# An antibody Fv against a HicB-like antitoxin, replacement by replacement

Our target came from a HicB-like antitoxin domain-containing protein: MKKKRQFTVIIEEGEDGYLIGTALELKGCHTQGKTVEELLKNIREAIELYLEVEGVEGEEEPYIKEIVGIQKVAV

Our starting binder was an antibody Fv: VH: QVQLVQSGAEVKKPGASVKVSCKASGYIFKYGVLHWVRQAPGQGLEWMGETDAEDGSTTYNEKFKGKATMTRDTSTSTAYMELSSLRSEDTAVYYCTIQGFGESGQLYWGQGTLVTVSS VL: DIVMTQTPLSLSVTPGQPASISCRSSQSLLDSEGDTELEWYLQKPGQSPKLLIYKASNRLSGVPDRFSGSGSGTGFTLKISRVEAEDVGVYYCFQSVSKPWTFGGGTKLEIK

A model of the two together, with the target as the first chain:
């Protein structure tokens, strides 16, 4: 049907057993859920709302051009 | 709310060109894909092509290659379609649309721009 | 190109009576993700088209439940259980599984 945009979601385990999802390309776009399935549903809805921002006009400049990778570094 | 506001009606002579504008608001423009749809008087709907607002790339319905040129300006959140070498058969209402981001993939439609080509 | 064929070309219906519109595609409208990319639009006089049904059978939020869509593969039906005066206009089926995207020829619904 349509061109689907993809967004990178980092899933973190929060307190009280909840998962926290953050869409890295969209400043301030995050949500939570009790399971990965619930979280992915919630973050999809959050992304959809974020992209259709009420009262906002024109293009917004994201901080992130492209995510190249995610690495853990030991110290 | 997603809104698409198109430029006003145009009357042109055969051989001229016309550029229709489509000002978008209510969403982050660069993530949108803009489409153009033609409706000749008393007739059905024809998909003309699309422009990815992020990089400006365009996919044309082969029928309209060479007739239509689709562009966008991210600084003004505006899409454009230029029709060249106008003929009477190009008389139609031209709609811009944007594919929504929700599950339905609902197209949001501009109000349409009537282009009349007559001598 | 996928050819979309609608029947009938027009309907004249007494208010309160049902209506049925058929759409047939020249190719399957099932996409690689398992979705059937068939939509139904209503264009009321003087207006731009409005979505009624997406993915063959899903009613868009706000569309009255008297509208229903069914079908799969290449054959699809839009049904209106009880036609009302506000339902007048031209109905289009639309496929978005393959470019160029194509519309059916339209079915004009009017009140008898």
């Amino acid at each position: 049907m349509k061109k689907k945009r993809q967004f990178t979601v980092i899933i973190e385990e929060g307190e009280d057993g909840y998962l926290i999802g953050t869409a890295l390309e969209l400043k301030g776009c995050h949500t939570q859920g009790k399971t990965v399935e619930e979280l992915l549903k919630n973050i999809r809805e959050a992304i959809e709302l974020y992209l259709e921002v009420e009262g906002v006009e024109g293009e917004e400049e994201p901080y992130i051009k492209e995510i190249v990778g995610i690495q853990k570094v030991a110290v | 709310q997603v809104q698409l506001v198109q430029s006003g009606a145009e009357v042109k002579k055969p051989g001229a060109s016309v550029k229709v504008s489509c000002k978008a608001s209510g969403y982050i423009f660069k993530y949108g894909v803009l489409h153009w749809v033609r409706q000749a008087p008393g007739q059905g709907l024809e998909w003309m092509g699309e422009t990815d607002a992020e990089d400006g790339s365009t996919t044309y319905n082969e029928k309209f290659k060479g007739k239509a040129t689709m562009t966008r300006d991210t600084s003004t959140s505006t899409a454009y379609m230029e029709l060249s070498s106008l003929r009477s058969e190009d008389t139609a209402v031209y709609y811009c649309t944007i594919q929504g981001f929700g599950e339905s993939g609902q197209l949001y439609w501009g109000q349409g721009t009537l282009v009349t080509v007559s001598s | 190109d996928i050819v979309m064929t609608q029947t009938p070309l027009s309907l004249s219906v007494t208010p309160g009576q049902p209506a049925s519109i058929s759409c047939r595609s020249s190719q399957s409208l099932l996409d690689s993700e398992g979705d059937t990319e068939l939509e139904w639009y209503l264009q009321k006089p003087g207006q731009s088209p409005k979505l009624l049904i997406y993915k063959a059978s899903n009613r868009l939020s706000g569309v009255p439940d008297r509208f229903s869509g069914s079908g799969s593969g290449t054959g699809f039906t839009l049904k209106i259980s009880r036609v009302e005066a506000e339902d007048v206009g031209v109905y289009y089926c639309f496929q978005s599984v393959s470019k160029p995207w194509t519309f059916g020829g339209g079915t004009k619904l009017e009140i008898k």

Numbering runs sequentially along each chain, with no antibody scheme. I'll call binder residues heavy or light, and residues without that label belong to the target. Every effect on binding that I describe, like every structure, came from a prediction model and was not measured in a laboratory.

The starting site included the target's basic N-terminus, M1 through R5. Heavy D52 formed salt bridges with K3 and R5, heavy E54 with R5, and light E33 with K4, while light S96 and light W101 met M1. Heavy Y31 rested against the hydrophobic F7, L26 and L51. Heavy I28 and heavy F101 lay along a helix carrying Y50, L51 and E52, and heavy K30 reached P62 in an acidic loop.

In each round, a script made replacements in the best design so far, which I'll call the reference.

## Round 1: heavy D52K

Heavy D52K made the binder worse at binding the target, according to the prediction, and was dropped. The aspartate had paired with K3 and R5, whereas the variant could not be placed confidently. Putting a positive charge opposite these basic residues probably turned attraction into repulsion.

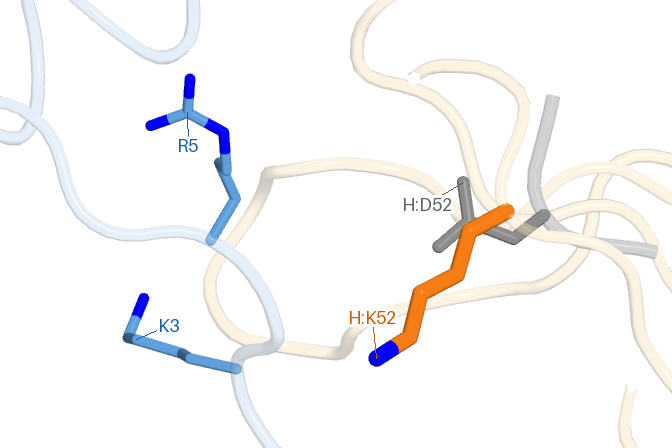
Heavy D52K is shown beside target K3 and R5, with the old side chain gray, the new one orange and target residues blue. In every panel, a dashed line is a polar contact in that particular model; the description keeps to bonds found in a majority of the models.

## Round 2: light W101M

Within the binder, light W101M left predicted affinity about the same, so the reference stood. Tryptophan had touched M1 and K2, while the slimmer methionine reached only M1. Heavy Q99 and heavy S104 picked up hydrogen bonds to the backbone of K2 and M1, respectively, which may have compensated.

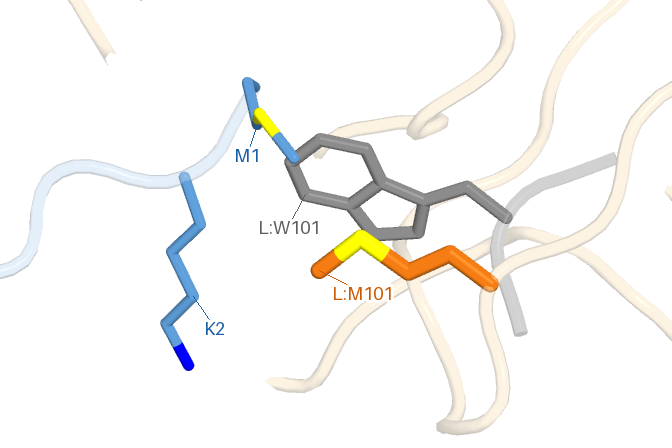
Light W101M is shown with target M1 and K2.

## Round 3: heavy K30I and V33I

I'd call heavy K30I with heavy V33I neutral for predicted binding, and neither was kept. Heavy I30 touched E60 and E61 as well as P62, and heavy I33 leaned on K3 as valine had. Light D31 gained contact with M1, but heavy G32 lost its backbone hydrogen bond to R5. Extra hydrocarbon beside an acidic loop apparently offered little.

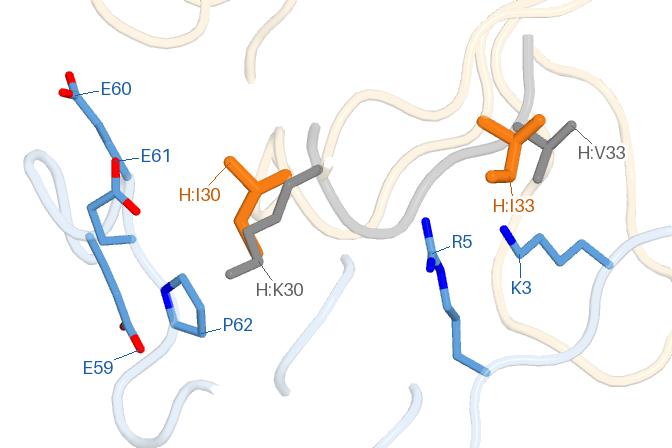
Heavy K30I and V33I are shown with target K3, R5 and E59 through P62.

## Round 4: light S96K

Light S96K gave what was likely a far poorer binder than the reference, so serine stayed. Its backbone had hydrogen-bonded to the backbone of M1, and with lysine no reliable arrangement emerged. Lysine has the same backbone groups, so I suspect its length or its charge, next to a basic terminus.

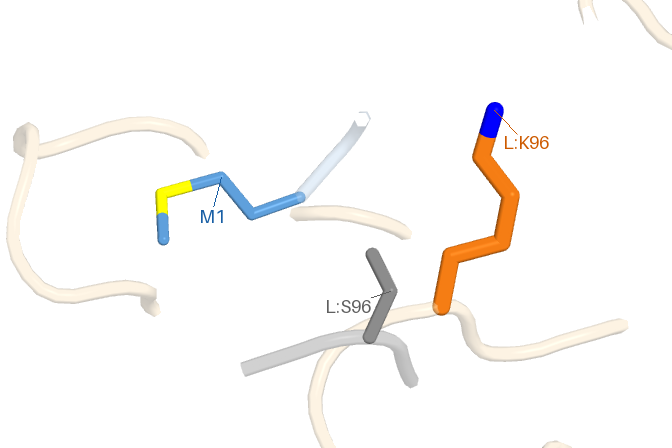
Light S96K is shown beside target M1.

## Round 5: heavy G26I and Y31R

For the variant with heavy G26I and heavy Y31R, computed binding strength shrank, and the reference held. Heavy G26 had only grazed L51, E52 and V53, but heavy Y31 had nestled against F7, L26 and L51. Arginine would seem a poor match for that greasy patch. Still, the variant's placement was uncertain, and neither replacement was tested alone.

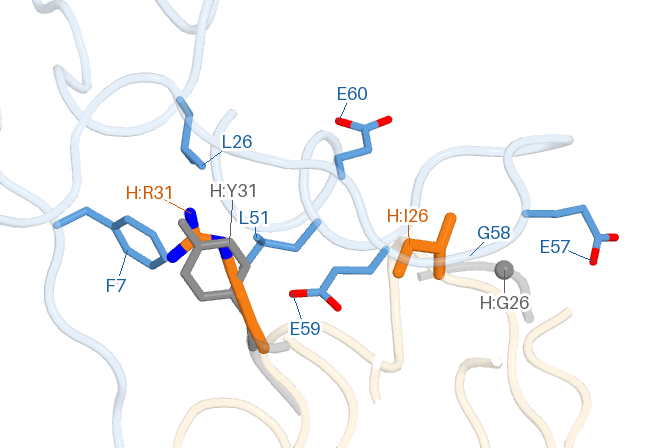
Heavy Y31R and G26I are laid onto the earlier design's pose, with target F7, L26, L51 and E57 through E60.

## Round 6: heavy G32N and G105F

Given heavy G32N and heavy G105F, the binder was expected to bind worse, and both were discarded. Heavy G32 had bonded to R5 through its backbone, and heavy G105 had just brushed K2. The new complex was too uncertain to read. Glycine permits tight turns and close approach, and either replacement might have removed that freedom.

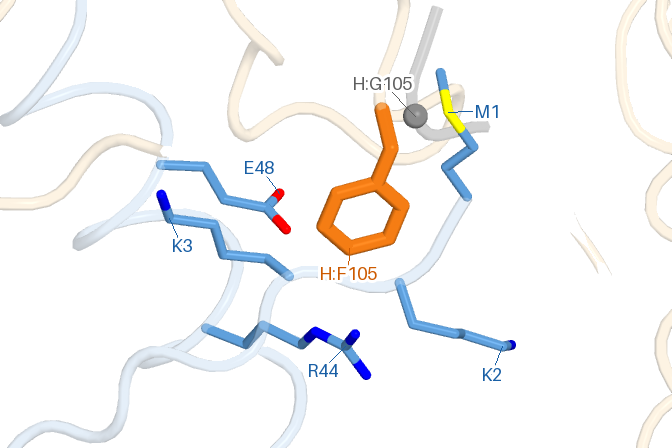
Heavy G105F is shown with target M1, K2, K3, R44 and E48.

## Round 7: light E37K

Light E37K made the modelled binding worse and was not retained. The glutamate had made only glancing contact with K2, and the variant had no dependable pose. Charges act beyond touching distance, so the reversal may have made this surface less welcoming to the target's lysines.

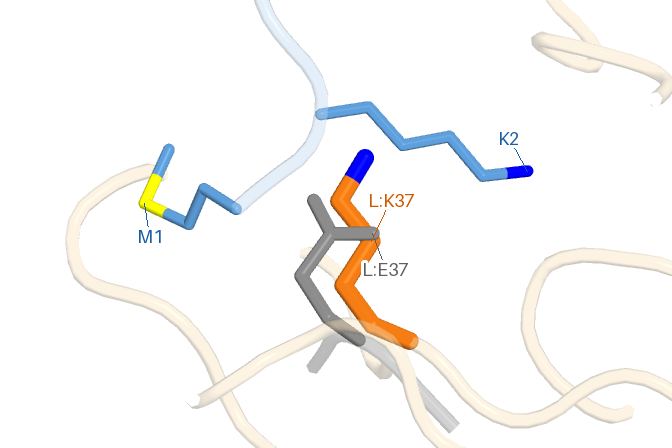
Light E37K is shown near target M1 and K2.

## Round 8: heavy G32E and G105H

Within the binder, heavy G32E with heavy G105H decreased predicted affinity, so both glycines remained. They had sat by R5 and K2, respectively, and the variant gave no trustworthy contacts to compare. Even an acid near R5 did not rescue the pair. That suggested a problem of space or backbone shape, without telling us at which position.

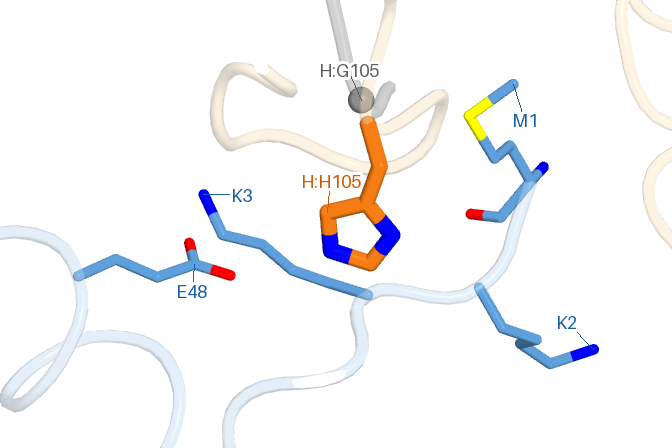
Heavy G105H is shown with target M1, K2, K3 and E48.

## Round 9: heavy Q99E

I'd call heavy Q99E a winner for predicted binding, and it became the reference. Glutamate kept glutamine's contact with K2 and added a hydrogen bond to the backbone of K3. Elsewhere, light D31 met M1, light W101 let go of it, and heavy G32 lost its bond to R5.

Notice how little the shape changed. A carboxylate is a strong hydrogen-bond acceptor, and its negative charge plausibly suited this run of lysines without demanding more room.

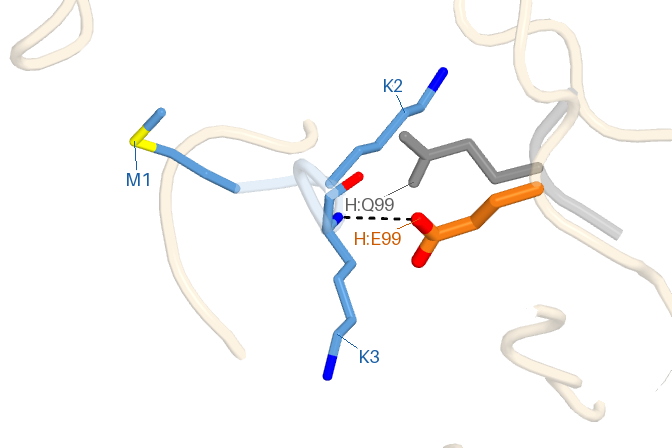
Heavy Q99E is shown with target M1, K2 and K3.

## Round 10: heavy K30R and G102R

Heavy K30R with heavy G102R gave what was likely a better binder than the reference, and both were carried forward. Heavy R30 stayed against P62 and added a hydrogen bond to the backbone of E59. Where heavy G102 had skimmed E48 and E52, arginine lay against E52 and formed a salt bridge with it. Heavy Y31 also settled against R5.

Here the positive side chains faced acidic parts of the target, a plausible reason for the gain, although I can't divide the credit between them.

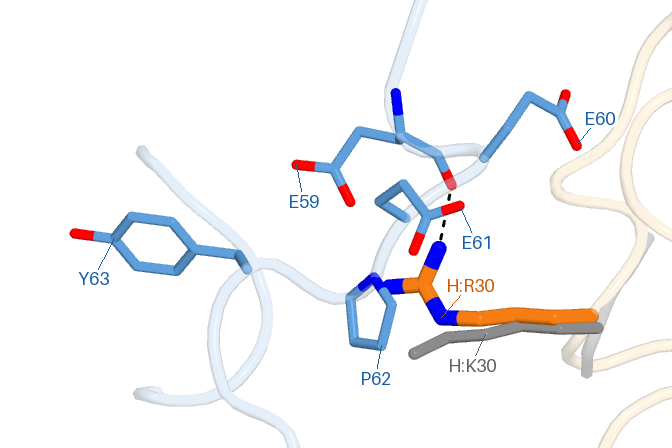
Heavy K30R is shown beside target E59 through Y63.

## Round 11: heavy S104L

For the heavy S104L variant, predicted binding strength shrank sharply, and serine was kept. It had scarcely reached K2, yet with leucine the complex could not be modelled with confidence. That faint contact doesn't explain so large a loss. Perhaps the loop needed a small or polar residue to hold its shape.

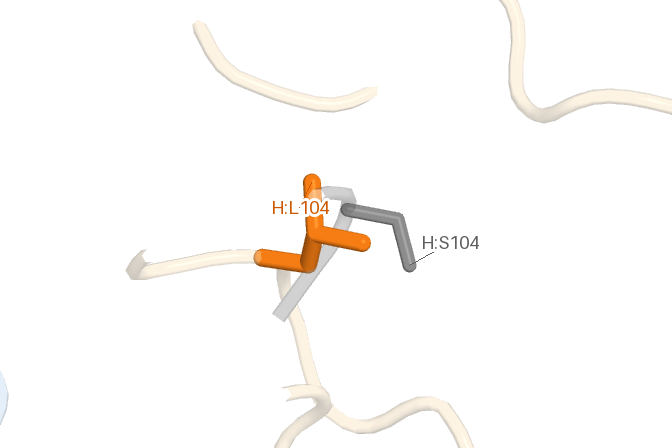
Heavy S104L is shown with no target residue close enough to be drawn.

## Round 12: heavy Y27D and F29Y

Given heavy Y27D and heavy F29Y, the binder was expected to bind far worse, so the reference stood. Heavy position 27 traded contact with E52 for a hydrogen bond to Y50, while heavy position 29 had no lasting target contact before or after.

Between them, heavy I28 lost its packing against Y50 and L51. Gains elsewhere, including a bond from heavy R30 to the E60 backbone, did not compensate. My inference is that one or both original aromatics supported the loop that presented heavy I28.

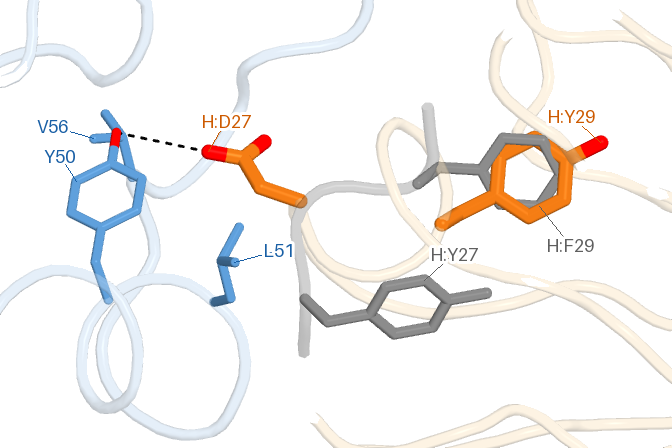
Heavy Y27D and F29Y are shown with target Y50, L51 and V56, the old binder laid onto the new pose.

## Round 13: light D31M

Light D31M made no appreciable difference to predicted binding and was not adopted. Aspartate and methionine both rested against M1, suggesting that this contact did not depend on a negative charge.

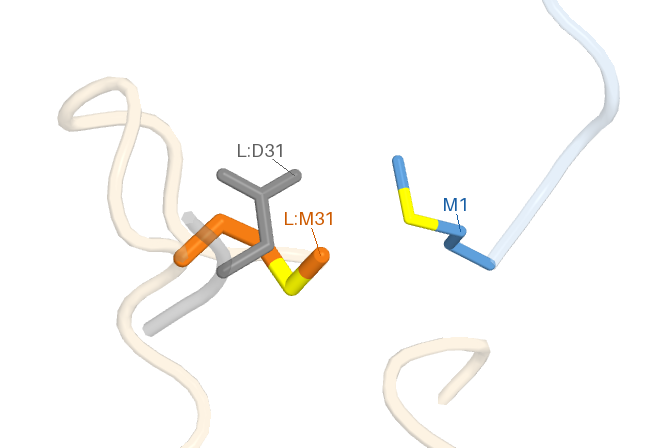
Light D31M is shown beside target M1.

## Round 14: heavy E99S and F101Y

Within the binder, heavy E99S with heavy F101Y decreased computed affinity, and both were dropped. Serine gave up glutamate's hold on K2 and the K3 backbone. Tyrosine preserved the packing against L51 and E52, with the hydrogen bond to E52 now coming from its side chain instead of its backbone.

New backbone bonds formed to R5, but heavy I28, Y31 and R102 lost packing against Y50, L26 and E52, respectively. Losing the glutamate was a plausible cause, given round 9, though the tyrosine may have contributed.

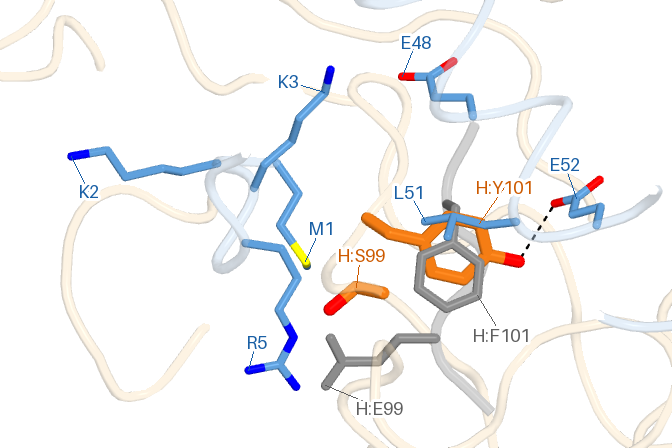
Heavy F101Y and E99S are shown with target M1 through K3, R5, E48, L51 and E52.

## Round 15: heavy G26N and E54Q

I'd call heavy G26N with heavy E54Q a winner for modelled binding, and the pair entered the reference. Heavy G26 had hardly met E52 and V53, whereas asparagine touched target E54 and hydrogen-bonded to the backbone of G55. Heavy Q54 replaced a salt bridge to R5 with a hydrogen bond and packing. Heavy G32 regained its bond to R5, although heavy D52 lost its bridge to K3 and light S96 its contact with K2.

Amides can both donate and accept hydrogen bonds, which may have suited these loops. Either replacement could have carried the gain.

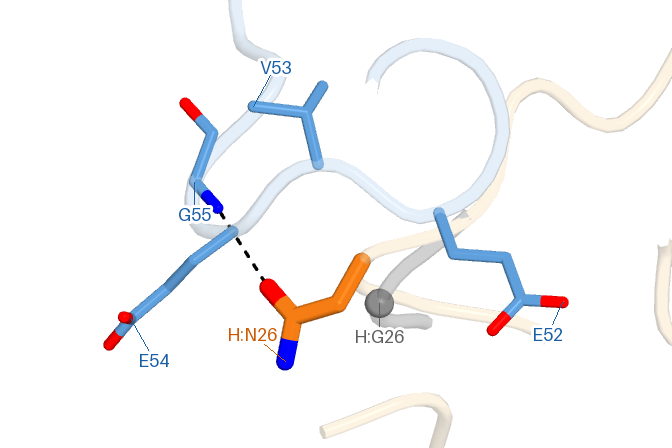
Heavy G26N is shown with target E52, V53, E54 and G55.

## Round 16: heavy G105Y and light D31R

Heavy G105Y with light D31R gave what was likely a poorer binder than the reference, and neither was kept. Tyrosine retained the backbone bond to K2 and added packing against K2 and K4, while light R31 still touched M1.

Despite these and other new contacts, heavy R102 lost its salt bridge to E52, and light V97 lost its backbone bond to M1. The added bulk, or the positive charge near the basic terminus, may have shifted the fit.

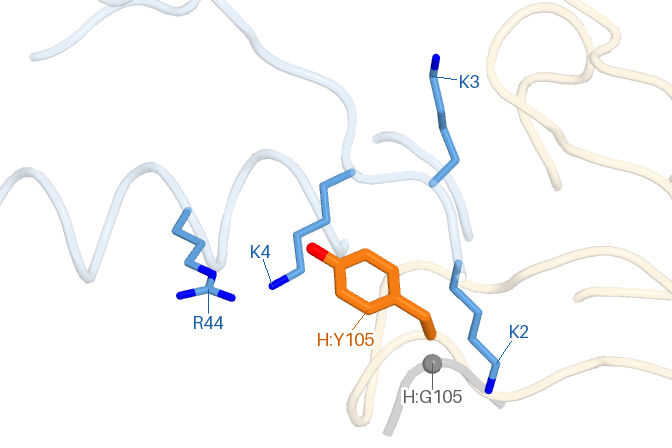
Heavy G105Y is shown with target K2, K3, K4 and R44.

## Round 17: heavy G32T

For the heavy G32T variant, expected binding strength fell steeply, and glycine stayed. The backbone bond to R5 survived, heavy Y27 gained contact with E52, and heavy L107 met K2, so the contacts don't explain the loss. Together with the paired asparagine and glutamate variants, this lone replacement suggested that the position needed glycine's size or flexibility.

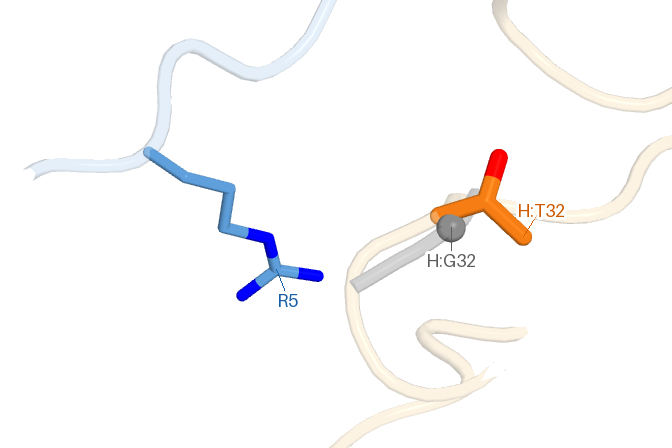
Heavy G32T is shown beside target R5.

## The resulting design and what the target favored

The best design overall came from round 15: VH: QVQLVQSGAEVKKPGASVKVSCKASNYIFRYGVLHWVRQAPGQGLEWMGETDAQDGSTTYNEKFKGKATMTRDTSTSTAYMELSSLRSEDTAVYYCTIEGFRESGQLYWGQGTLVTVSS VL: DIVMTQTPLSLSVTPGQPASISCRSSQSLLDSEGDTELEWYLQKPGQSPKLLIYKASNRLSGVPDRFSGSGSGTGFTLKISRVEAEDVGVYYCFQSVSKPWTFGGGTKLEIK

It carried heavy G26N, K30R, E54Q, Q99E and G102R, with the light chain unchanged. Its predicted binding was far better than that of the starting design, and its interface was modelled with moderate confidence.

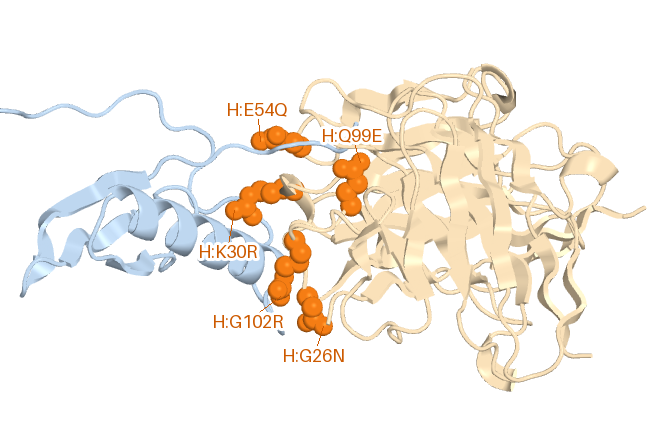
The whole final complex is shown with the target pale blue, the binder pale orange and side chains that differ from the start as orange spheres.

So what did this target want? Around its basic N-terminus, the predictions favored acids: heavy E99 at K2 and K3, heavy D52 at R5, and light E37 nearby. Light E33 and light E39 formed salt bridges with K4 and K2, though neither was varied. A neutral amide served at heavy position 54, while light S96 and light V97 held M1 backbone to backbone.

Across F7, L26, Y50 and L51, the favored designs kept hydrophobic and aromatic side chains, namely heavy I28, Y31 and F101. Toward the acidic stretch from E52 onward, they carried arginines at heavy positions 102 and 30 and asparagine at heavy position 26, each introduced as part of a pair.

The predictions disfavored lysine at heavy position 52 and light positions 37 and 96, as well as leucine at heavy position 104. They favored keeping heavy G32 and, on the weaker evidence of paired replacements, heavy G105, Y27 and F29. Where added bulk at those glycines brought new contacts, predicted binding still fell.